Side-chain swaps in a minibinder against nitrogen regulatory protein P-II

A tyrosine on a beta strand is the landmark of this site on nitrogen regulatory protein P-II from Negativicutes. It shares the surface with glutamates, prolines and a loop carrying leucines. The structures and binding outcomes described here were all predicted by computation, with no experimental measurements behind them.

Target sequence: MNTDKKIYKVDAVIRPEKLEELKDKLYEIGVTGITVTEVYGCGLTHGQEEIYRGNVLSVNLLPKIKIEIVIYETPLEKLIQTIRDTCNTGHVGDGKIFVSELTTAVKIRTGERGGAAIIDDKA

Starting binder, 83 residues: MDEEFKEIVRNAYQEGVEVVEKQDKPKAGLLYLRNAYRLAQLFYEEYGASEETFKELAEEIRELWEKFKKKLKEKEEKKRRKQ

Predicted complex (target, then binder):
Amino acid sequence: MNTDKKIYKVDAVIRPEKLEELKDKLYEIGVTGITVTEVYGCGLTHGQEEIYRGNVLSVNLLPKIKIEIVIYETPLEKLIQTIRDTCNTGHVGDGKIFVSELTTAVKIRTGERGGAAIIDDKA
Amino acid sequence: MDEEFKEIVRNAYQEGVEVVEKQDKPKAGLLYLRNAYRLAQLFYEEYGASEETFKELAEEIRELWEKFKKKLKEKEEKKRRKQ
Repeated sequence: MNTDKKIYKVDAVIRPEKLEELKDKLYEIGVTGITVTEVYGCGLTHGQEEIYRGNVLSVNLLPKIKIEIVIYETPLEKLIQTIRDTCNTGHVGDGKIFVSELTTAVKIRTGERGGAAIIDDKA
Repeated sequence: MDEEFKEIVRNAYQEGVEVVEKQDKPKAGLLYLRNAYRLAQLFYEEYGASEETFKELAEEIRELWEKFKKKLKEKEEKKRRKQ
């Protein structure tokens, strides 16, 4: 009955100070696999005029955290709302959420494919 | 020129100071300090900041780093005792 369920990859770029709280909230909603990366955003407004004015150094001077989450059973909108509720300060720089639909996933150890590759088979 | 580099690096680590002092998040504060050090190093290696400017900024960041590490240790000890 779940043959039409989708696999989503959700990427969130967030403020570093939100990471620990977000990890707790994700655990509470059943998210078990996350990847965390320190990143620096790079604006694509580095045209020659902006570089000529010497203002290019204002771009991407603060660190962010990218968290990557693959879900199969967790409702997508619940995940999005959890990230928003946790990470929203109402100020510029709160970050963005990007959602992709994945064709499949493959567990390296077992060769399991699709949703089976994502569902933890042991606690 | 060096004064502009100092202002940028100091603003970057002041984000970390604010996160630690106002939100009690020393772990995130340490990340802001690492970023400020990265910028100081970049300005020295790639943008022509003087060695003296780099050393001055690095020492400021080092002092904050030790403070934030101490706060992180104290926070983890306090949390463990409450369990």

The starting binder met the target mainly through its second helix, with further contacts from helix 1 and the connecting loop. Each step applied one or more swaps to the current lead, meaning the best design up to that point.

The first step was L31Y/Y32H, in helix 2. Binder Leu31 had rested against target Pro16, Glu38 and Ile65, while binder Tyr32 lay against target Pro16 and Pro63 and hydrogen-bonded to Glu17. With both swaps installed, the design was predicted to be an inferior binder. It could not be placed reliably on the target. Crowding at 31 or a shorter reach at 32 might have been responsible, but the pair could not be separated.

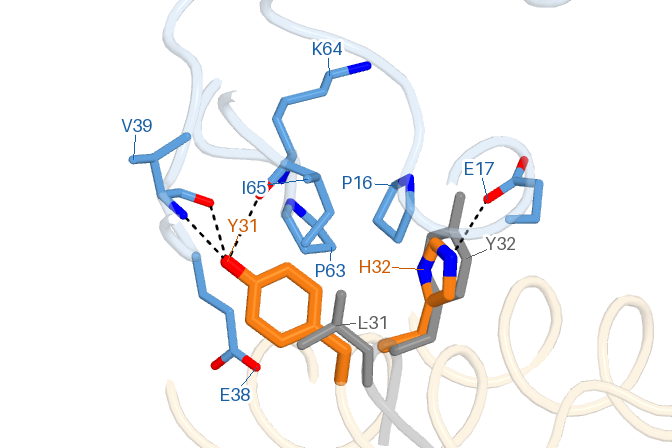
L31Y/Y32H is shown with old side chains in gray, new ones in orange, and target residues including Pro16, Glu17, Glu38 and Pro63 in blue. The close-ups each come from a single predicted structure, whose polar contacts are dashed; the text goes by what most predictions agree on, which may be fewer bonds.

Next came L31R/F43V, which changed the same leucine along with binder Phe43, a residue that only grazed target Leu57. With these introduced, the predicted affinity fell, and no dependable bound arrangement emerged. Arginine might have paired with target Glu38, but its charge may have been unwelcome beside Pro16 and Ile65. The swap at 43 could also have contributed.

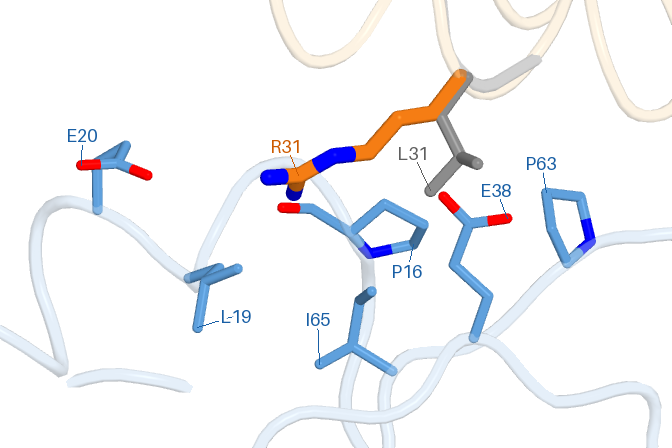
L31R is overlaid on the earlier design's bound position, near target Pro16, Glu38 and Ile65.

K25R/A28S altered binder Lys25, which touched target Glu17 from the loop, and binder Ala28, which sat against target Pro16 and Glu17. The variant's computed affinity decreased relative to the current lead, still the starting design. Its placement was uncertain, so contacts could not show which swap mattered.

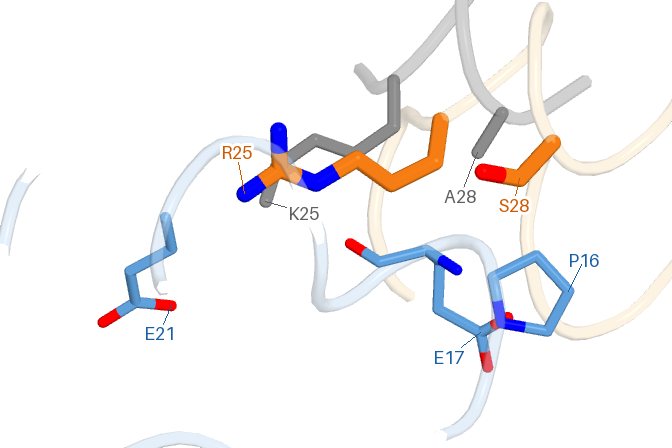
K25R/A28S is shown beside target Pro16, Glu17 and Glu21.

N35L replaced a helix 2 asparagine that touched target Tyr40 and Pro63 and hydrogen-bonded to the backbone of Leu61. With leucine installed, the design was predicted to be a far superior binder and became the current lead. The binder shifted, setting Leu35 against target Glu38, Tyr40 and Pro63, with a backbone hydrogen bond to Tyr40. Binder Asn11 gained a hydrogen bond to target Asn60, binder Ala12 reached target Pro63, and binder Arg38 formed a salt bridge with target Glu38, while binder Ala28 lost touch with target Pro16. A nonpolar side chain probably suited the tyrosine and proline rings better than an amide, allowing a seating that engaged more of helix 1.

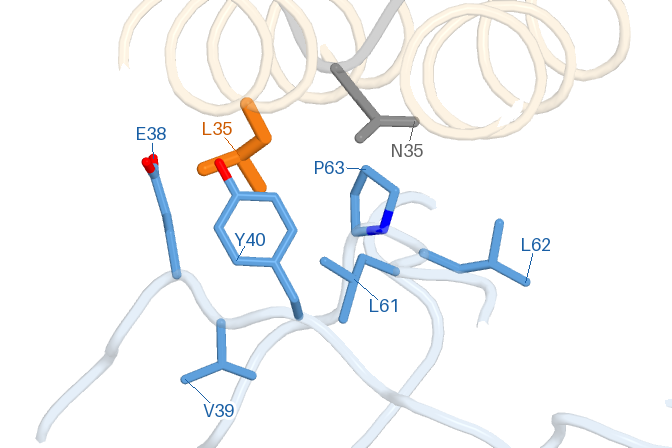
N35L is shown among target Glu38, Tyr40, Leu61 and Pro63.

L64E changed a leucine in binder helix 3 that had no lasting contact with the target. With glutamate introduced, the modelled affinity held about steady, and the swap was not kept. The new residue made no lasting contact either, which probably explained the indifference.

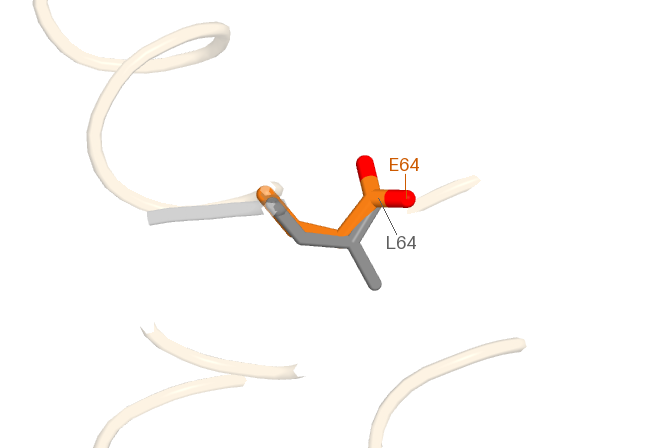
L64E is shown with no target residue near enough to draw.

Y32Q exchanged the binder tyrosine that spanned target Pro16 and Pro63 and hydrogen-bonded to Glu17. This variant's predicted affinity decreased sharply relative to the current lead, and its position on the target was unresolved. Glutamine can donate a hydrogen bond, but it lacks the broad aromatic face that fits well against proline rings, so polar character alone was apparently not enough.

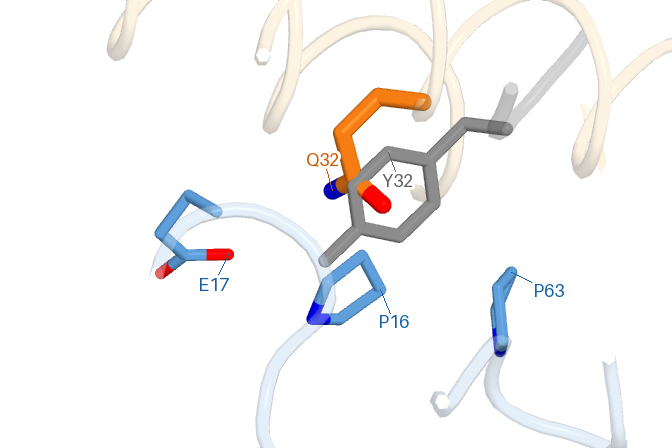
Y32Q is shown with target Pro16, Glu17 and Pro63.

A28K lengthened the binder alanine lying against target Glu17. With lysine installed, the design was expected to be a far inferior binder. No trustworthy complex was obtained. A positive charge beside a glutamate looks attractive on paper, but an alanine already touching the target may leave little room for anything longer.

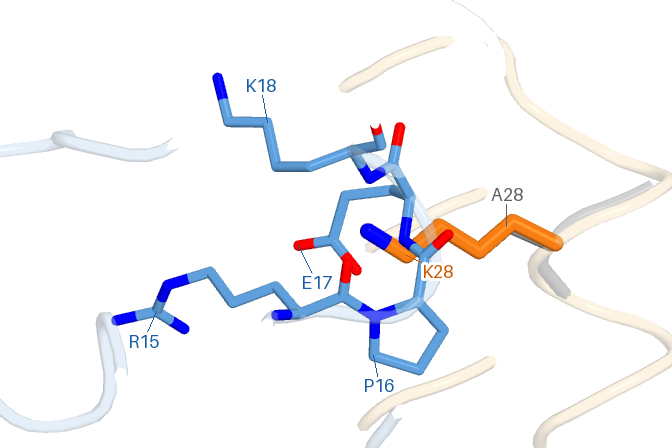
A28K is overlaid on the earlier design's bound position, beside target Arg15, Pro16, Glu17 and Lys18.

L35K replaced the binder leucine seated against target Glu38, Tyr40 and Pro63. With lysine introduced, the computed affinity fell. Lys35 kept those contacts and the backbone hydrogen bond to target Tyr40, and it also touched Val39 and hydrogen-bonded to the backbone of Glu38. However, binder Arg38 lost its salt bridge to that glutamate. That loss, or the cost of partly burying a charge, may have outweighed the added contacts.

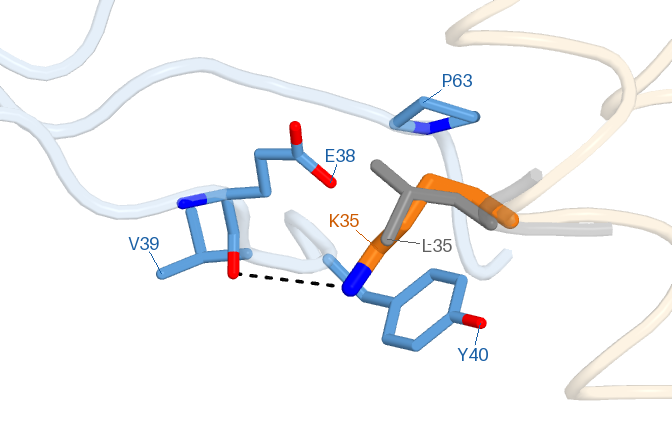
L35K is shown against target Glu38, Val39, Tyr40 and Pro63.

A12S/L35M changed the same leucine together with binder Ala12, which touched target Pro63. The variant's predicted affinity decreased relative to the current lead. Both new residues kept their predecessors' contacts, but binder Ile8 and Leu39 came away from target Leu61, and binder Asn11 lost its hydrogen bond to target Asn60. A looser hold on that target loop was a plausible cause, though neither swap could be singled out.

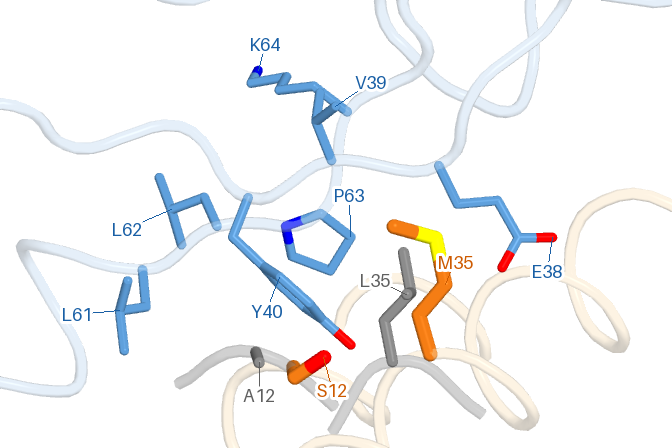
A12S/L35M is shown near target Glu38, Tyr40, Leu61 and Pro63.

Y32V returned to the binder tyrosine that met target Pro16, Glu17 and Pro63. With valine installed, the design was modelled as a much poorer binder and had no well-defined placement. Valine is nonpolar but short, and it offers no side-chain hydrogen bond. Taken with the glutamine result, this suggested that the position needed tyrosine's ring, perhaps together with its hydroxyl.

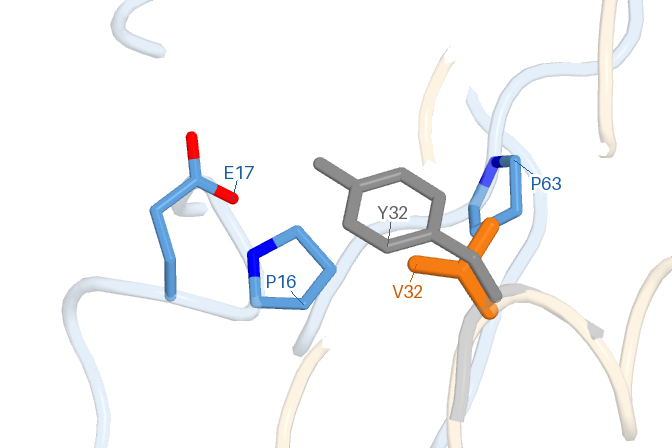
Y32V is overlaid on the earlier design's bound position, facing target Pro16, Glu17 and Pro63.

A28S, now on its own, added a hydroxyl to the binder alanine next to target Glu17. With serine introduced, the predicted affinity fell steeply. Ser28 still touched that glutamate, so the contacts did not explain the loss. One possibility, consistent with lysine as well, was that this close approach tolerated neither extra bulk nor polarity.

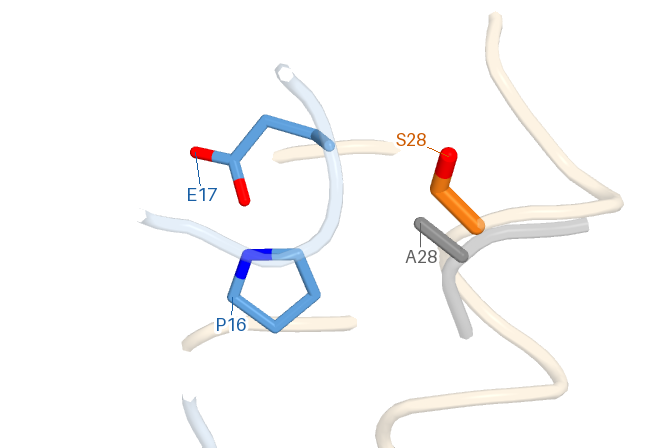
A28S is shown next to target Pro16 and Glu17.

A12S/R34E altered binder Ala12, against target Pro63, and binder Arg34, which formed a salt bridge with target Glu38. The variant's computed affinity decreased greatly relative to the current lead, and no reliable binding geometry was found. Repulsion between the new glutamate and target Glu38 was a natural explanation, although the serine's share remained unknown.

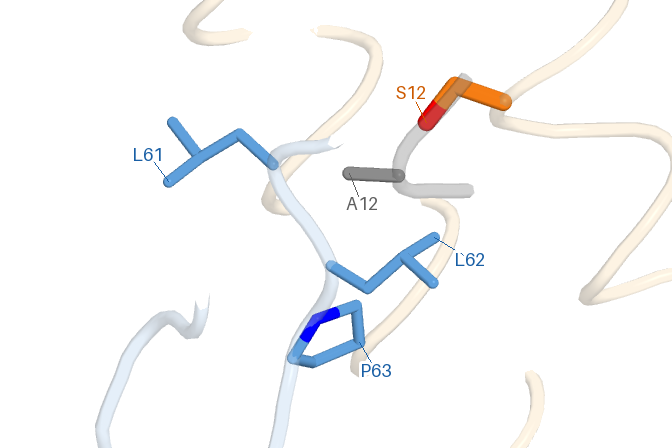
The A12S swap is shown near target Leu61, Leu62 and Pro63.

E4V replaced a glutamate early in binder helix 1 that only brushed target Leu57. With valine installed, the design was predicted to be a superior binder, and the current lead now carried E4V/N35L. Val4 had no persistent target contact, leaving the gain without a direct structural explanation. Removing a negative charge might have helped indirectly.

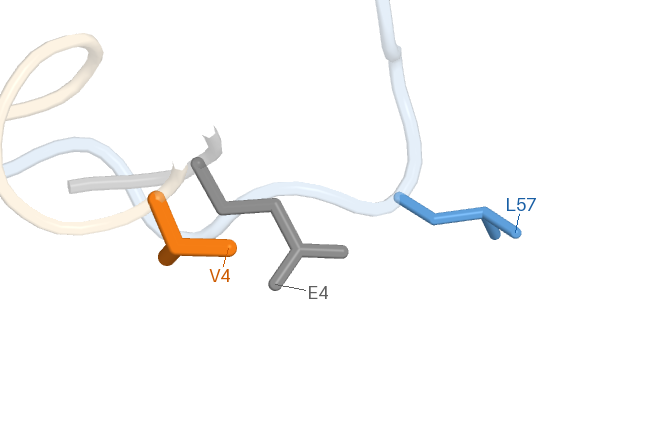
E4V is shown with target Leu57.

L31F enlarged the binder leucine resting on target Pro16, Glu38 and Ile65. With phenylalanine introduced, the expected affinity stayed about level, so the current lead kept leucine. The ring retained those neighbours and also reached target Pro63. There appeared to be room for an aromatic group, though the added contact brought no clear benefit.

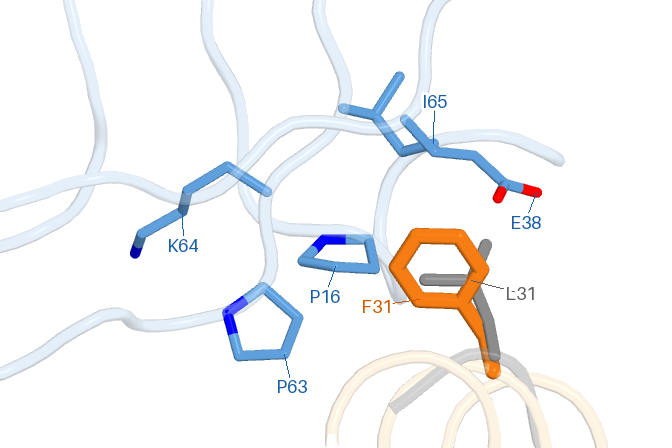
L31F is shown among target Pro16, Glu38, Pro63 and Ile65.

L39M changed a helix 2 leucine that lay against target Tyr40 and Leu61. This variant's predicted affinity decreased sharply relative to the current lead. Methionine touched the same residues, but the hydrogen bond from binder Asn11 to target Asn60 disappeared. Leucine's branched shape may have supported the fit against that loop better than a flexible, unbranched chain did.

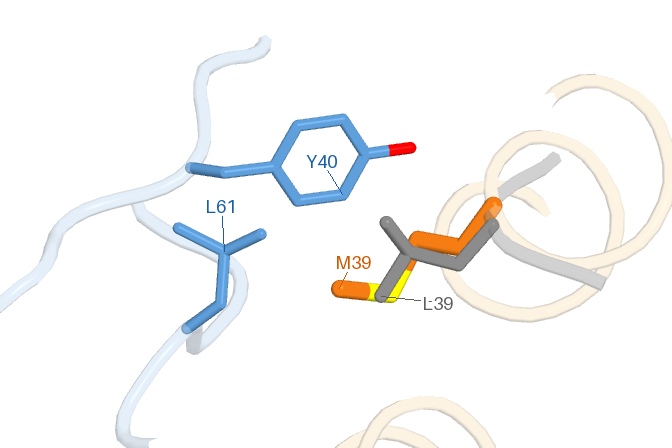
L39M is shown against target Tyr40 and Leu61.

L31F/L35M changed binder Leu31, on target Pro16, Glu38 and Ile65, and binder Leu35, on target Glu38, Tyr40 and Pro63. With both installed, the design was predicted to be a better binder and became the current lead. Phe31 kept the leucine's contacts, while Met35 added target Val39 and preserved the rest, including the backbone hydrogen bond to Tyr40. Since L31F alone had been neutral, methionine seemed to help in this setting, perhaps by lying further along the target strand. It had fared worse alongside A12S in an earlier lead, so the benefit could not be assumed for other backgrounds.

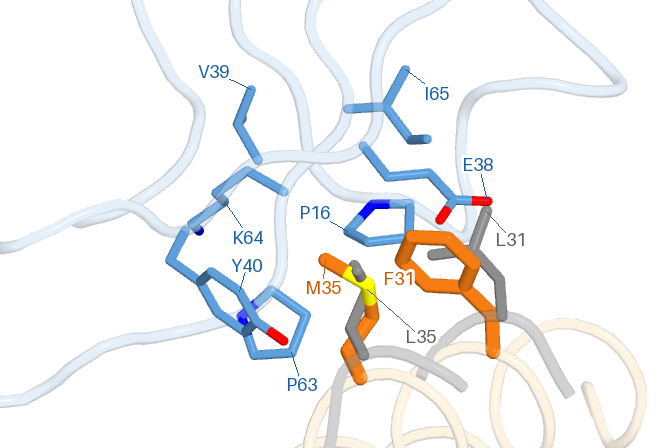
L31F/L35M is shown with target Pro16, Glu38, Val39, Tyr40, Pro63 and Ile65.

E7A/N11S altered binder Glu7, which had no stable target contact, and binder Asn11, which touched and hydrogen-bonded to target Asn60. With these introduced, the modelled affinity held roughly steady, and neither was carried forward. Ala7 stayed out of regular contact, and Ser11 preserved the hydrogen bond, suggesting that a smaller polar residue could do the same job.

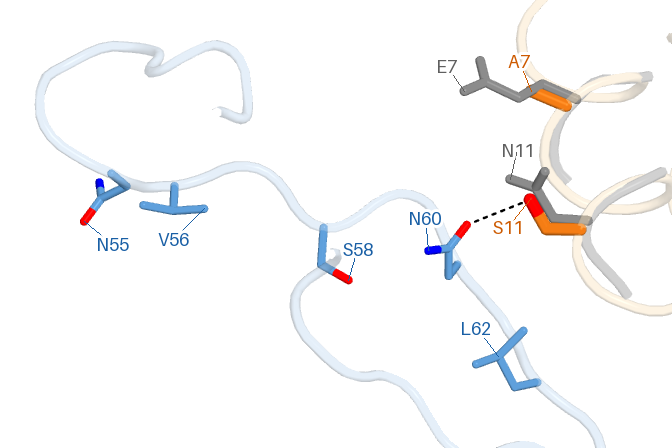
E7A/N11S is shown near target Asn55, Val56, Ser58, Asn60 and Leu62.

M35H replaced the binder methionine lying along target Glu38, Val39, Tyr40 and Pro63. The variant's computed affinity dropped far below that of the current lead, and it could not be positioned with any certainty. A rigid, polar ring probably fitted poorly in a space that had favored leucine over asparagine and lysine.

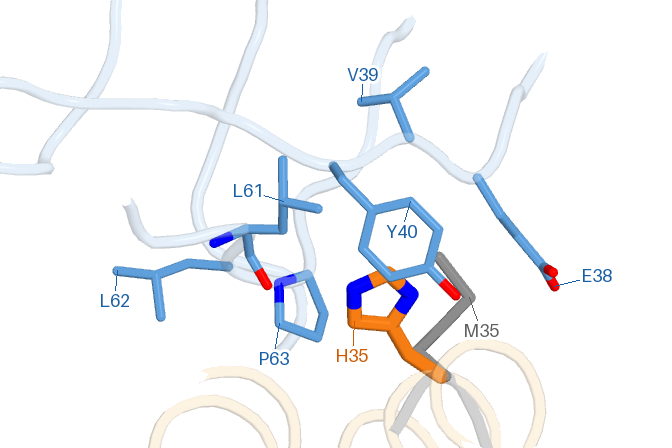
M35H is overlaid on the earlier design's bound position, near target Glu38, Val39, Tyr40 and Pro63.

The best design overall carried E4V/L31F/N35M and was predicted to bind far better than the starting design, with a confidently modelled interface.

Final sequence: MDEVFKEIVRNAYQEGVEVVEKQDKPKAGLFYLRMAYRLAQLFYEEYGASEETFKELAEEIRELWEKFKKKLKEKEEKKRRKQ

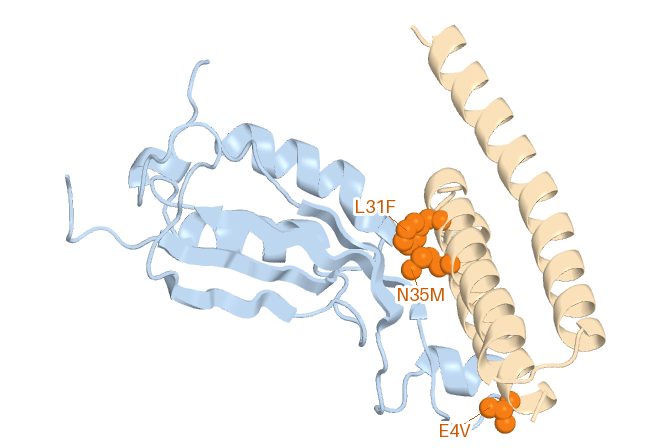
The whole final complex is shown with the target in pale blue, the binder in pale orange, and side chains that differ from the start as orange spheres.

For this target, the predictions favored a helix with a largely nonpolar face and polar partners around it. Binder position 35 did best with leucine or, alongside Phe31, methionine against target Tyr40 and Pro63. Position 31 accepted leucine or phenylalanine over target Pro16 and Ile65. The models preferred tyrosine at 32 to span the target prolines and reach Glu17, alanine at 28 beside that glutamate, and leucine at 39 against target Tyr40 and Leu61. Around this core, the favored design paired binder Arg34 and Arg38 with target Glu38 and offered target Asn60 a small hydrogen-bonding residue at 11. Valine was favored over glutamate at binder position 4 for reasons that stayed unclear.

The predictions argued against polar or charged residues at binder position 35, anything larger than alanine at 28, loss of the ring at 32, and even a conservative methionine at 39. More tentatively, because they were tried only in pairs, they disfavored an acid at 34, serine at 12, and tyrosine or arginine at 31.